# Side-chain swaps in a minibinder against a bacterial thioredoxin domain-containing protein

Target, a bacterial thioredoxin domain-containing protein: MTAPTRPAPAIEAVQWFNTETPSTLDALRGRVVVIEAFQMLCPGCVSHGLPQATRIHETFSRDDVFVFGLHSVFEHHEAQGPTSLKAFLHEYRIAFPVAVDAPGEAGGLPVTMTRYGMQGTPTLVLIGRDGHRRAQHFGHVADLRLGAEIMALIAEPARVRPSGNPRV

Starting binder, 77 residues: MEFGSPEFDKKVEEAFEDFYEMQKEALEEAGLPFKPDEHRNASVYAAYPRKVFPGLTEEQIDYLKKLAREFLKRKRR

Here is the predicted structure of the unmutated complex.
């Protein structure tokens, strides 16, 4: 017998880019949610994680899958502020919505990263249509594995489609 | 408390223990595996004690990463 899981913890964002209407996980119920936690100065994020999130964003219907980046800064804080992030998103052609994770106390780990028990960046989180985490991949994960996981989550039953989801 | 003293290292290790348990609990509540890695996780572990030790230099942060690698190595046994 498996213990019941809990819904994914709430996202704590102080700013959003590439969207007019910030969203919440509650508003996204009914869709698979893909979170790409990254830092703009993280080499694995630039070379693997963000391009992969872009491919997911481009591959699946927005009716089925919502992708957003989570800028979770825990290193080089002075170099990774909102002005730098805005330029980074433009130059790297990141089109999906990006949230800035709320900073932790005294420059510690950001709030959402901590709530999710993330081990660093890049981290890709899959949240099912029911709002529960289904996977949390730290580092590199193969596109074929991830595509299979996402399609399996899309096929799970949904009860209610959220009406307030942002359009990107 | 003096950087690098036994008191400092003990306080840092206490913070690492707190963080290790927090990560474990966060993943267990989702039914997900927790697999720490001393080489890949040292940076996030070095960042966690900053609320207790603000203003560290890059050399001091590198020292925390060393402590984090040793801590995580012991946890993997």
């Amino acid at each position: 017998m498996t213990a019941p899981t809990r819904p994914a913890p709430a996202i704590e964002a102080v700013q959003w880019f590439n969207t007019e209407t910030p969203s919440t996980l509650d508003a996204l119920r009914g869709r698979v949610v893909v979170i790409e936690a990254f830092q703009m100065l993280c080499p694995g994020c630039v070379s693997h994680g963000l391009p992969q999130a872009t491919r997911i964003h481009e591959t699946f219907s927005r009716d089925d899958v919502f992708v957003f980046g989570l800028h979770s800064v825990f290193e080089h804080h002075e170099a990774q502020g909102p002005t730098s992030l805005k330029a980074f998103l433009h130059e790297y052609r990141i089109a999906f919505p990006v949230a800035v994770d709320a900073p932790g106390e005294a420059g510690g780990l950001p709030v959402t990263m901590t709530r999710y028990g993330m081990q660093g960046t890049p981290t890709l989180v899959l949240i099912g249509r029911d709002g529960h985490r289904r996977a949390q991949h730290f580092g590199h994960v193969a596109d074929l594995r991830l595509g299979a996981e996402i399609m399996a989550l899309i096929a799970e039953p949904a009860r209610v489609r959220p009406s307030g989801n942002p359009r990107v | 408390m003096e950087f690098g003293s036994p008191e400092f290292d003990k306080k840092v290790e206490e913070a690492f223990e707190d963080f290790y348990e927090m990560q474990k609990e966060a993943l267990e509540e989702a039914g997900l595996p927790f697999k720490p890695d001393e080489h890949r996780n040292a940076s996030v572990y070095a960042a966690y004690p900053r609320k207790v030790f603000p203003g560290l230099t890059e050399e001091q942060i590198d020292y925390l990463k060393k402590l984090a690698r040793e801590f995580l190595k012991r946890k993997r046994r």

The site is mostly loops, including target F74, L109 and G117 to G120, bordered by a helix around T114 and the segment from R133 to F138. The binder meets it mainly through helix 1, helix 2 and the loop between them. All structures and effects on binding are computed, and none has been tested experimentally. Each mutant is made from and compared with the reference, the best design so far.

1. Q23->L + E29->W is strongly disfavored by the calculation. In helix 1, binder Q23 hydrogen-bonds to the target's M118 backbone, which a leucine side chain cannot do, and E29 lies against target R6. The mutant has no reliable pose, so either swap may be responsible.

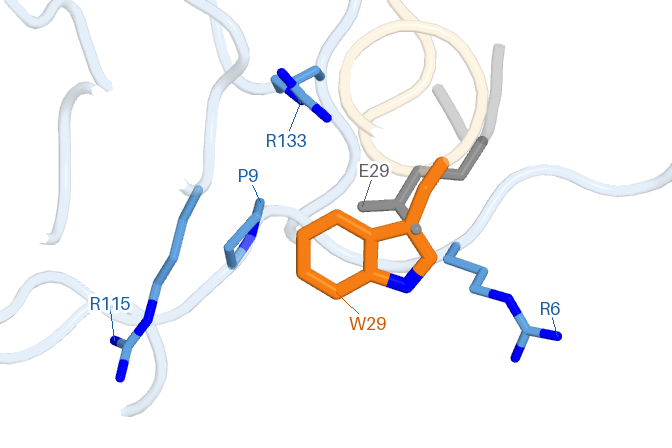
E29->W overlaid on the reference pose near target R6 and R133, with the old side chain gray, the new one orange and target residues blue. Each close-up shows one of several predicted models, with close polar atoms joined by dashes; the text counts only contacts that most of the models share.

2. The calculation strongly disfavors L27->V + N41->L + A47->E, and placement becomes uncertain. Binder L27 only grazes the target, but in helix 2, N41 hydrogen-bonds to target Q119 and A47 sits against F74 and L109. Losing the amide or pushing a charge against that hydrophobic pair could be costly.

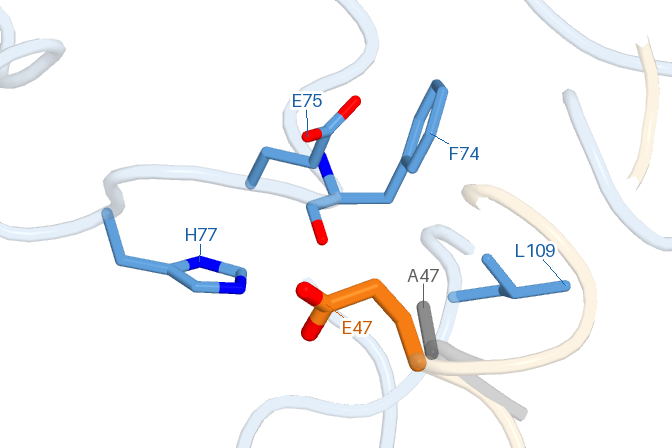
A47->E overlaid on the reference pose beside target F74 and L109.

3. E29->Y + N41->Y is also heavily disfavored. Aromatic rings replace the binder's polar neighbors of target R6 and Q119. They may be too bulky, though no dependable pose emerges to show it.

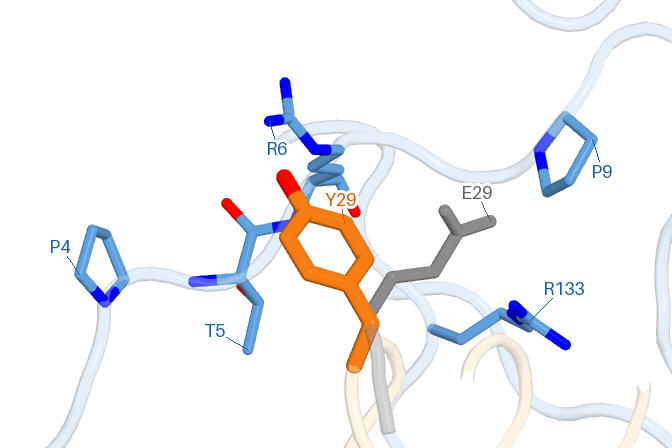
E29->Y overlaid on the reference pose near target T5, R6 and R133.

4. With L27->F + A47->G + K51->E, the calculation turns sharply against the design. Binder L27 and K51 make only light contact, while glycine removes the methyl facing target F74 and L109 and may loosen helix 2. The pose is too uncertain to locate the fault.

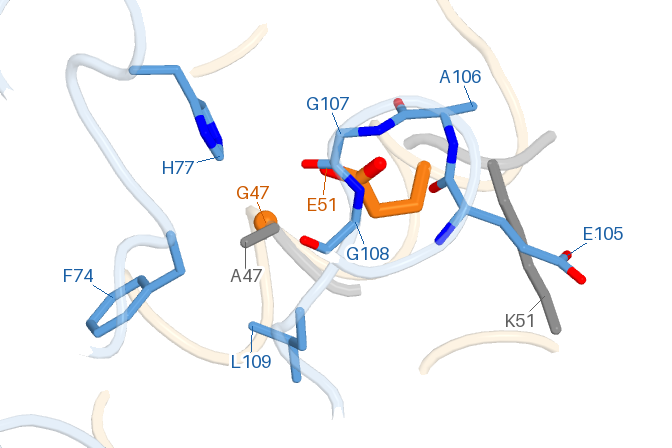
K51->E and A47->G overlaid on the reference pose near target F74, E105 and L109.

5. M22->Y + L32->Y + R40->I is strongly disfavored. In the reference, binder M22 brushes target T114, L32 in the loop rests on R133 and A135, and R40 bonds to the F138 backbone. Isoleucine cannot supply that side-chain bond and the rings need more room, but no credible pose tests either explanation.

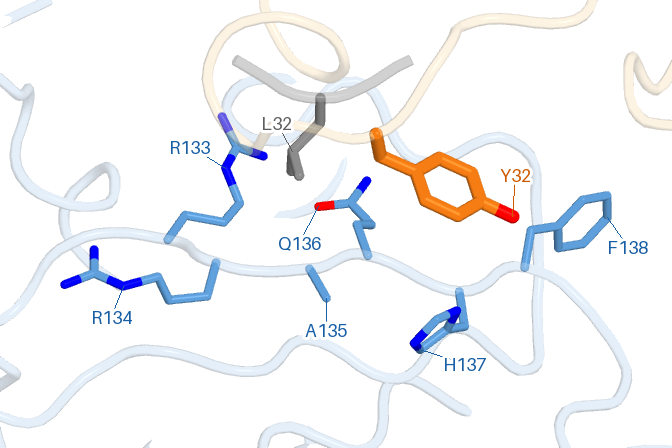
L32->Y beside target R133, A135 and Q136.

6. The calculation disfavors N41->D + R50->Q. Binder D41 loses asparagine's bonds to target Q119, and Q50 slips from G107. Binder K35 and R40 also lose their bonds to Q119 and F138. A new backbone bond from binder H39 to Q119 apparently does not compensate.

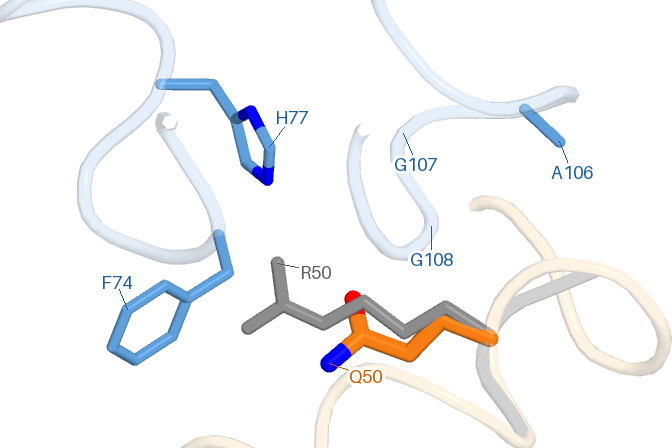
R50->Q near target A106, G107 and G108.

7. F19->Y + M22->I + N41->S is favored by the calculation and becomes the reference. Binder Y19 keeps phenylalanine's contact with target L109, adds T114 and G117, and bonds to the M118 backbone, presumably through its hydroxyl. I22 settles against T114, and binder Q23 gains a bond to the G117 backbone. Tighter contact along helix 1 plausibly outweighs S41's weaker contact with Q119, although no swap is tested alone.

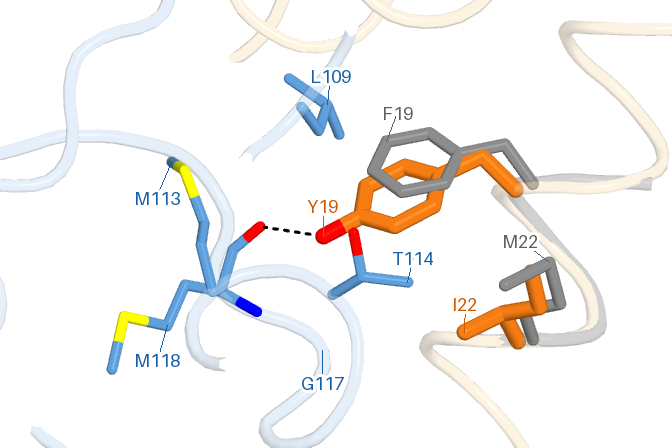
F19->Y and M22->I beside target L109, T114, G117 and M118.

8. Q23->L + L32->I + R40->A is disfavored by a wide margin. Binder L23 still touches target G117 but forfeits both backbone bonds, I32 shifts from A135 toward Q136, and A40 hardly reaches F138. Exposed backbone groups need polar partners, which probably explains part of the loss.

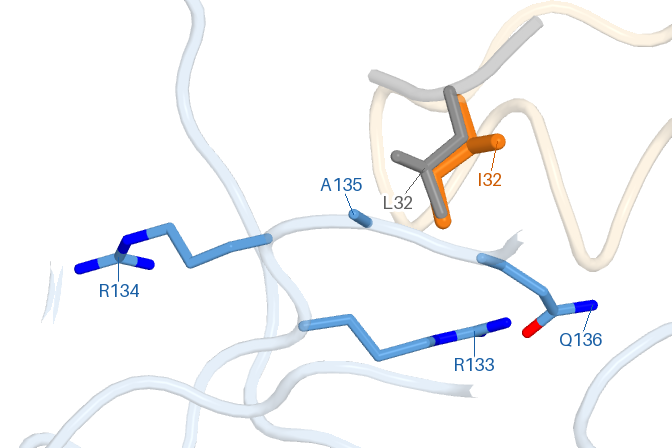
L32->I beside target R133, A135 and Q136.

9. The calculation weighs heavily against A26->I + A47->G + E58->L. Binder I26 touches target R115, Y116 and G117 but loses alanine's backbone bond to R133. Binder Y19 and I22 both leave T114, suggesting that the branched side chain displaces helix 1. G47 also loosens contact with F74, while position 58 stays peripheral.

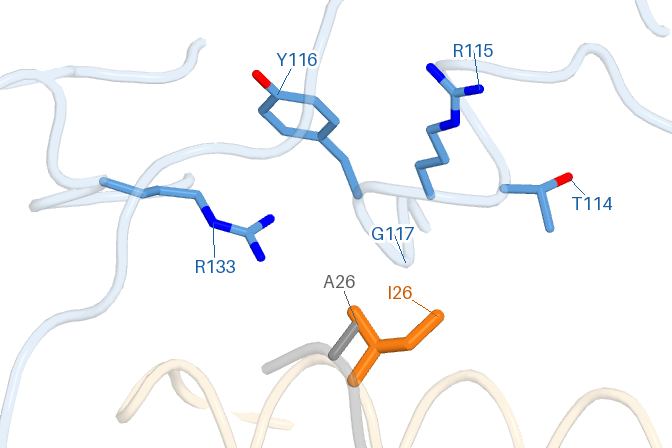
A26->I among target R115, Y116, G117 and R133.

10. I22->Q + E38->P + S41->N leaves the calculation essentially indifferent, so the reference stands. Binder Q22 relaxes its contact with target T114, N41 restores a bond to Q119, and position 38 has no steady partner either way. Gains and losses may cancel, or these positions may be tolerant.

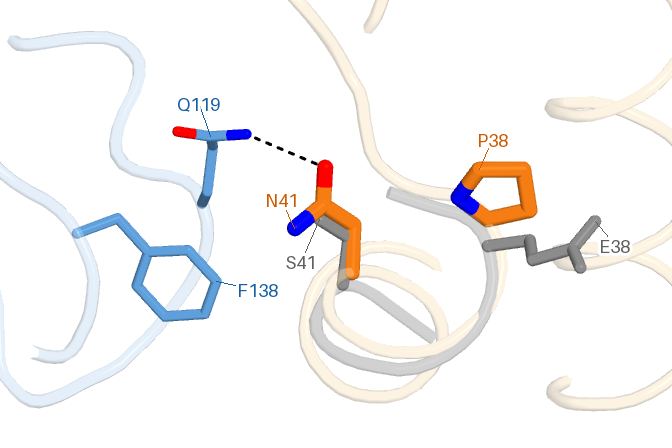
S41->N and E38->P with target Q119 and F138.

11. L32->F + R50->T is strongly disfavored and yields no trustworthy pose. Phenylalanine may crowd leucine's place on target R133 and A135. Threonine is probably too short to replace binder R50, which in this reference bonds to target H77 and lies against G107.

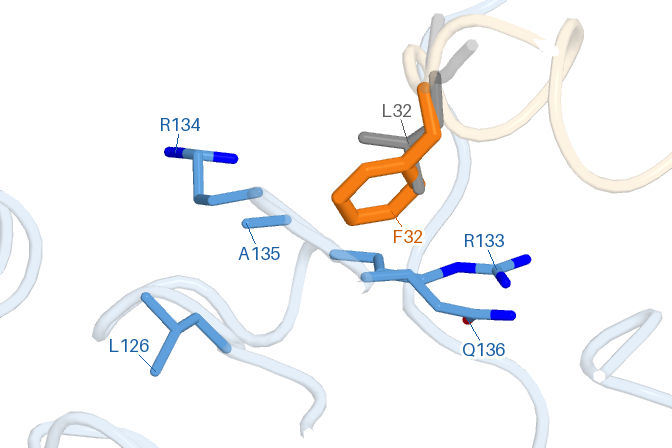
L32->F overlaid on the reference pose near target R133 and A135.

12. The calculation strongly disfavors L27->Y + V44->H. Yet binder Y27 gains bonds to target Q119 and Q136, and H44 retains valine's neighbors while adding M113 and a bond to the M118 backbone. Binder Q23 and R50 lose bonds to G117 and H77, but the contacts do not readily explain so large a drop. Burying polar histidine near F74 and L109 may carry a cost.

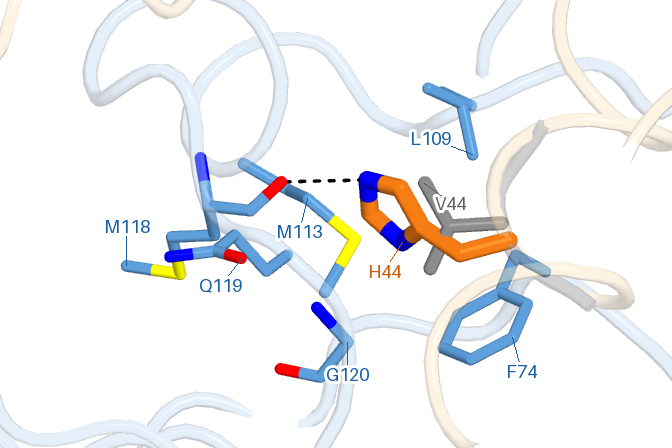
V44->H among target F74, L109, M113, M118 and Q119.

13. A26->M + K65->Q is heavily disfavored, with no reliable placement. Methionine adds bulk where binder A26 approaches target Y116 and R133. Glutamine removes the charge that lets K65, in helix 3, form a salt bridge with target E75. Either could matter.

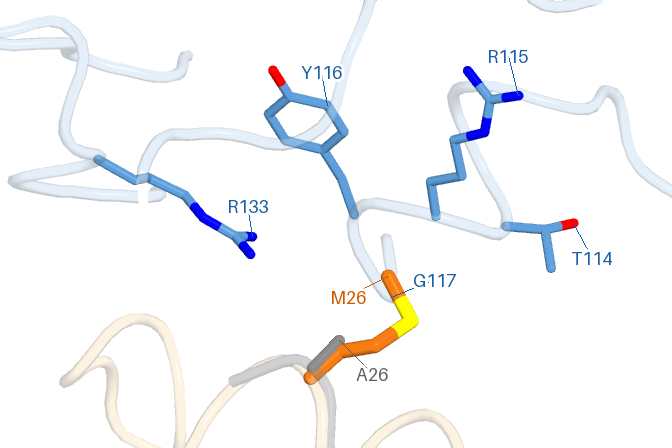
A26->M overlaid on the reference pose near target Y116 and R133.

14. R40->F + S43->T is likewise strongly disfavored by the calculation. Phenylalanine cannot reproduce binder R40's side-chain bond to the target's F138 backbone, and threonine adds a branch where S43 skims F74 and E75. The uncertain pose leaves the cause open.

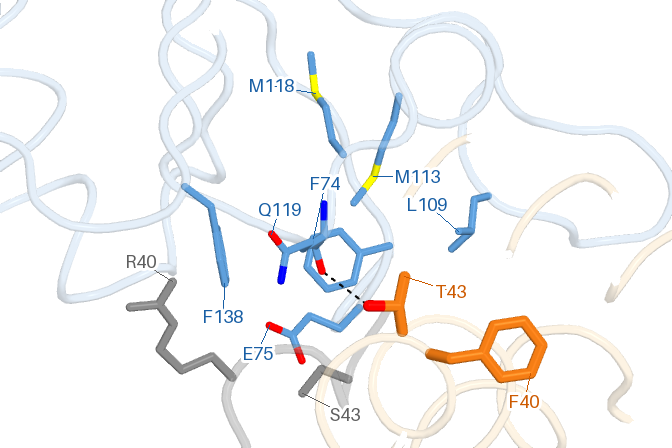
S43->T and R40->F with target F74, E75 and F138.

15. The calculation disfavors E29->Q + L32->D + A47->Q. Each new binder residue finds a hydrogen bond: Q29 to target R133, D32 to the Q136 backbone and Q47 to the F74 backbone. However, leucine's packing on R133 and A135 disappears, as do the bonds from binder A26 to R133 and R50 to H77. The new bonds seem a poor exchange.

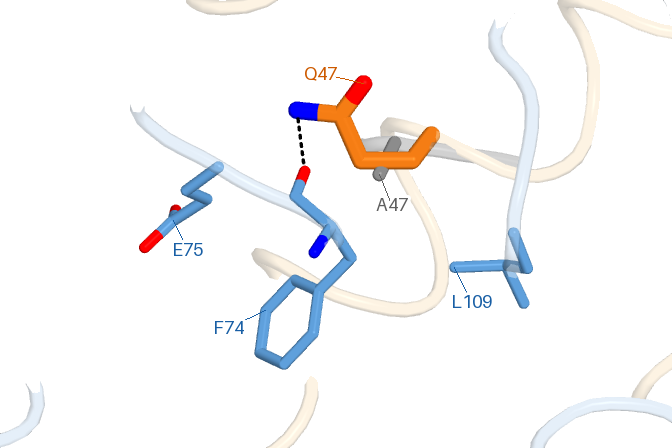
A47->Q beside target F74, E75 and L109.

16. L27->Q + E29->D is neither favored nor disfavored, and is not carried forward. Binder Q27 bonds to the target's Y116 backbone, while D29 stays against R6 and adds a backbone bond to it. Binder D37 replaces K35 as a partner for Q119, and R40 loses its bond to F138, perhaps balancing the gains.

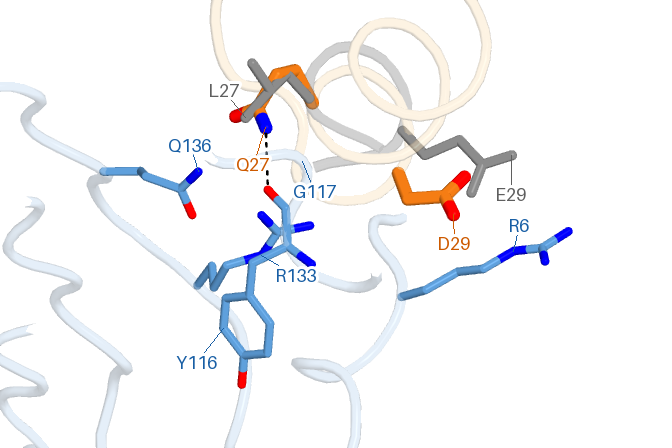
L27->Q and E29->D near target R6, Y116 and Q136.

17. E29->D + A30->E is favored by the calculation and becomes the reference. At the end of helix 1, binder E30 trades alanine's contact with target R133 for bonds to both the backbone and side chain of T5, a natural role for a carboxylate. D29 lets go of R6, binder S43 settles on E75, and R40 loses its bond to F138. Since D29 also appears in the neutral mutant 16, E30 is the likelier source of the gain, though it is not isolated.

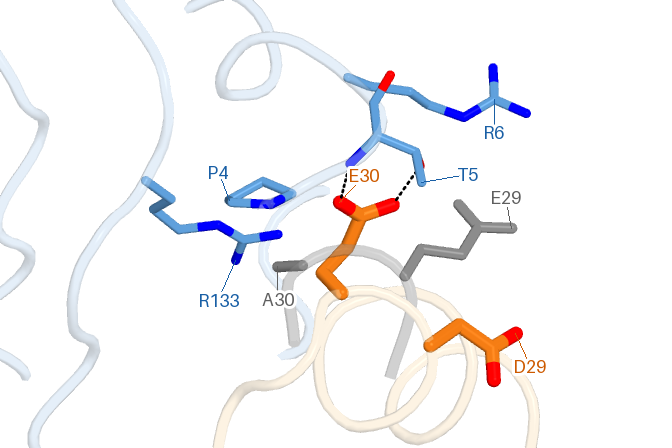
A30->E and E29->D near target T5, R6 and R133.

The best design overall carries F19->Y + M22->I + E29->D + A30->E + N41->S. It is favored over the start, and its predicted interface is confident.

Final binder: MEFGSPEFDKKVEEAFEDYYEIQKEALEDEGLPFKPDEHRSASVYAAYPRKVFPGLTEEQIDYLKKLAREFLKRKRR

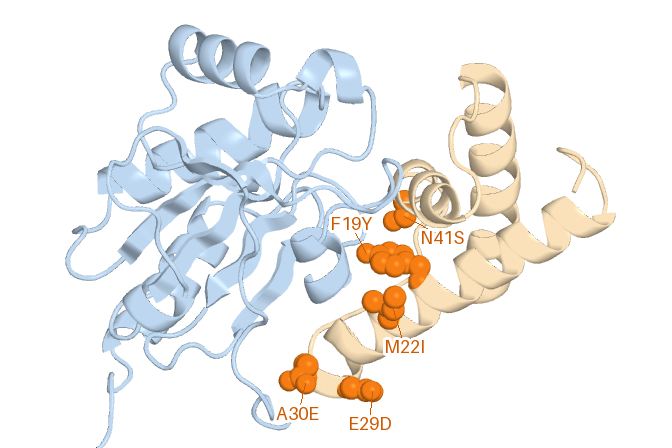
The final complex, with the target pale blue, the binder pale orange and side chains that differ from the start as orange spheres.

The predictions favor a binder that offers polar partners to the target's exposed backbone: Y19 and Q23 at target G117 and M118, and E30 at T5. They favor compact hydrophobic side chains at binder V44 and A47 against target F74 and L109, with Y19 and Y48 also covering L109. Leucine suits binder position 32 on R133 and A135, and alanine suits position 26 beside Y116. Binder I22 against T114 and serine or asparagine at 41 beside Q119 appear more negotiable. R40 on F138, R50 on G107 and K65 paired with E75 are best retained.

Because every mutant combines swaps, the cautions are tentative. The predictions argue against extra bulk at binder positions 26, 32 and 44, glycine or long polar side chains at 47, aromatic rings at 27 and 29, and hydrophobic replacements at 23, 40 and 41. Added contacts alone do not ensure better predicted binding, particularly when existing ones are lost.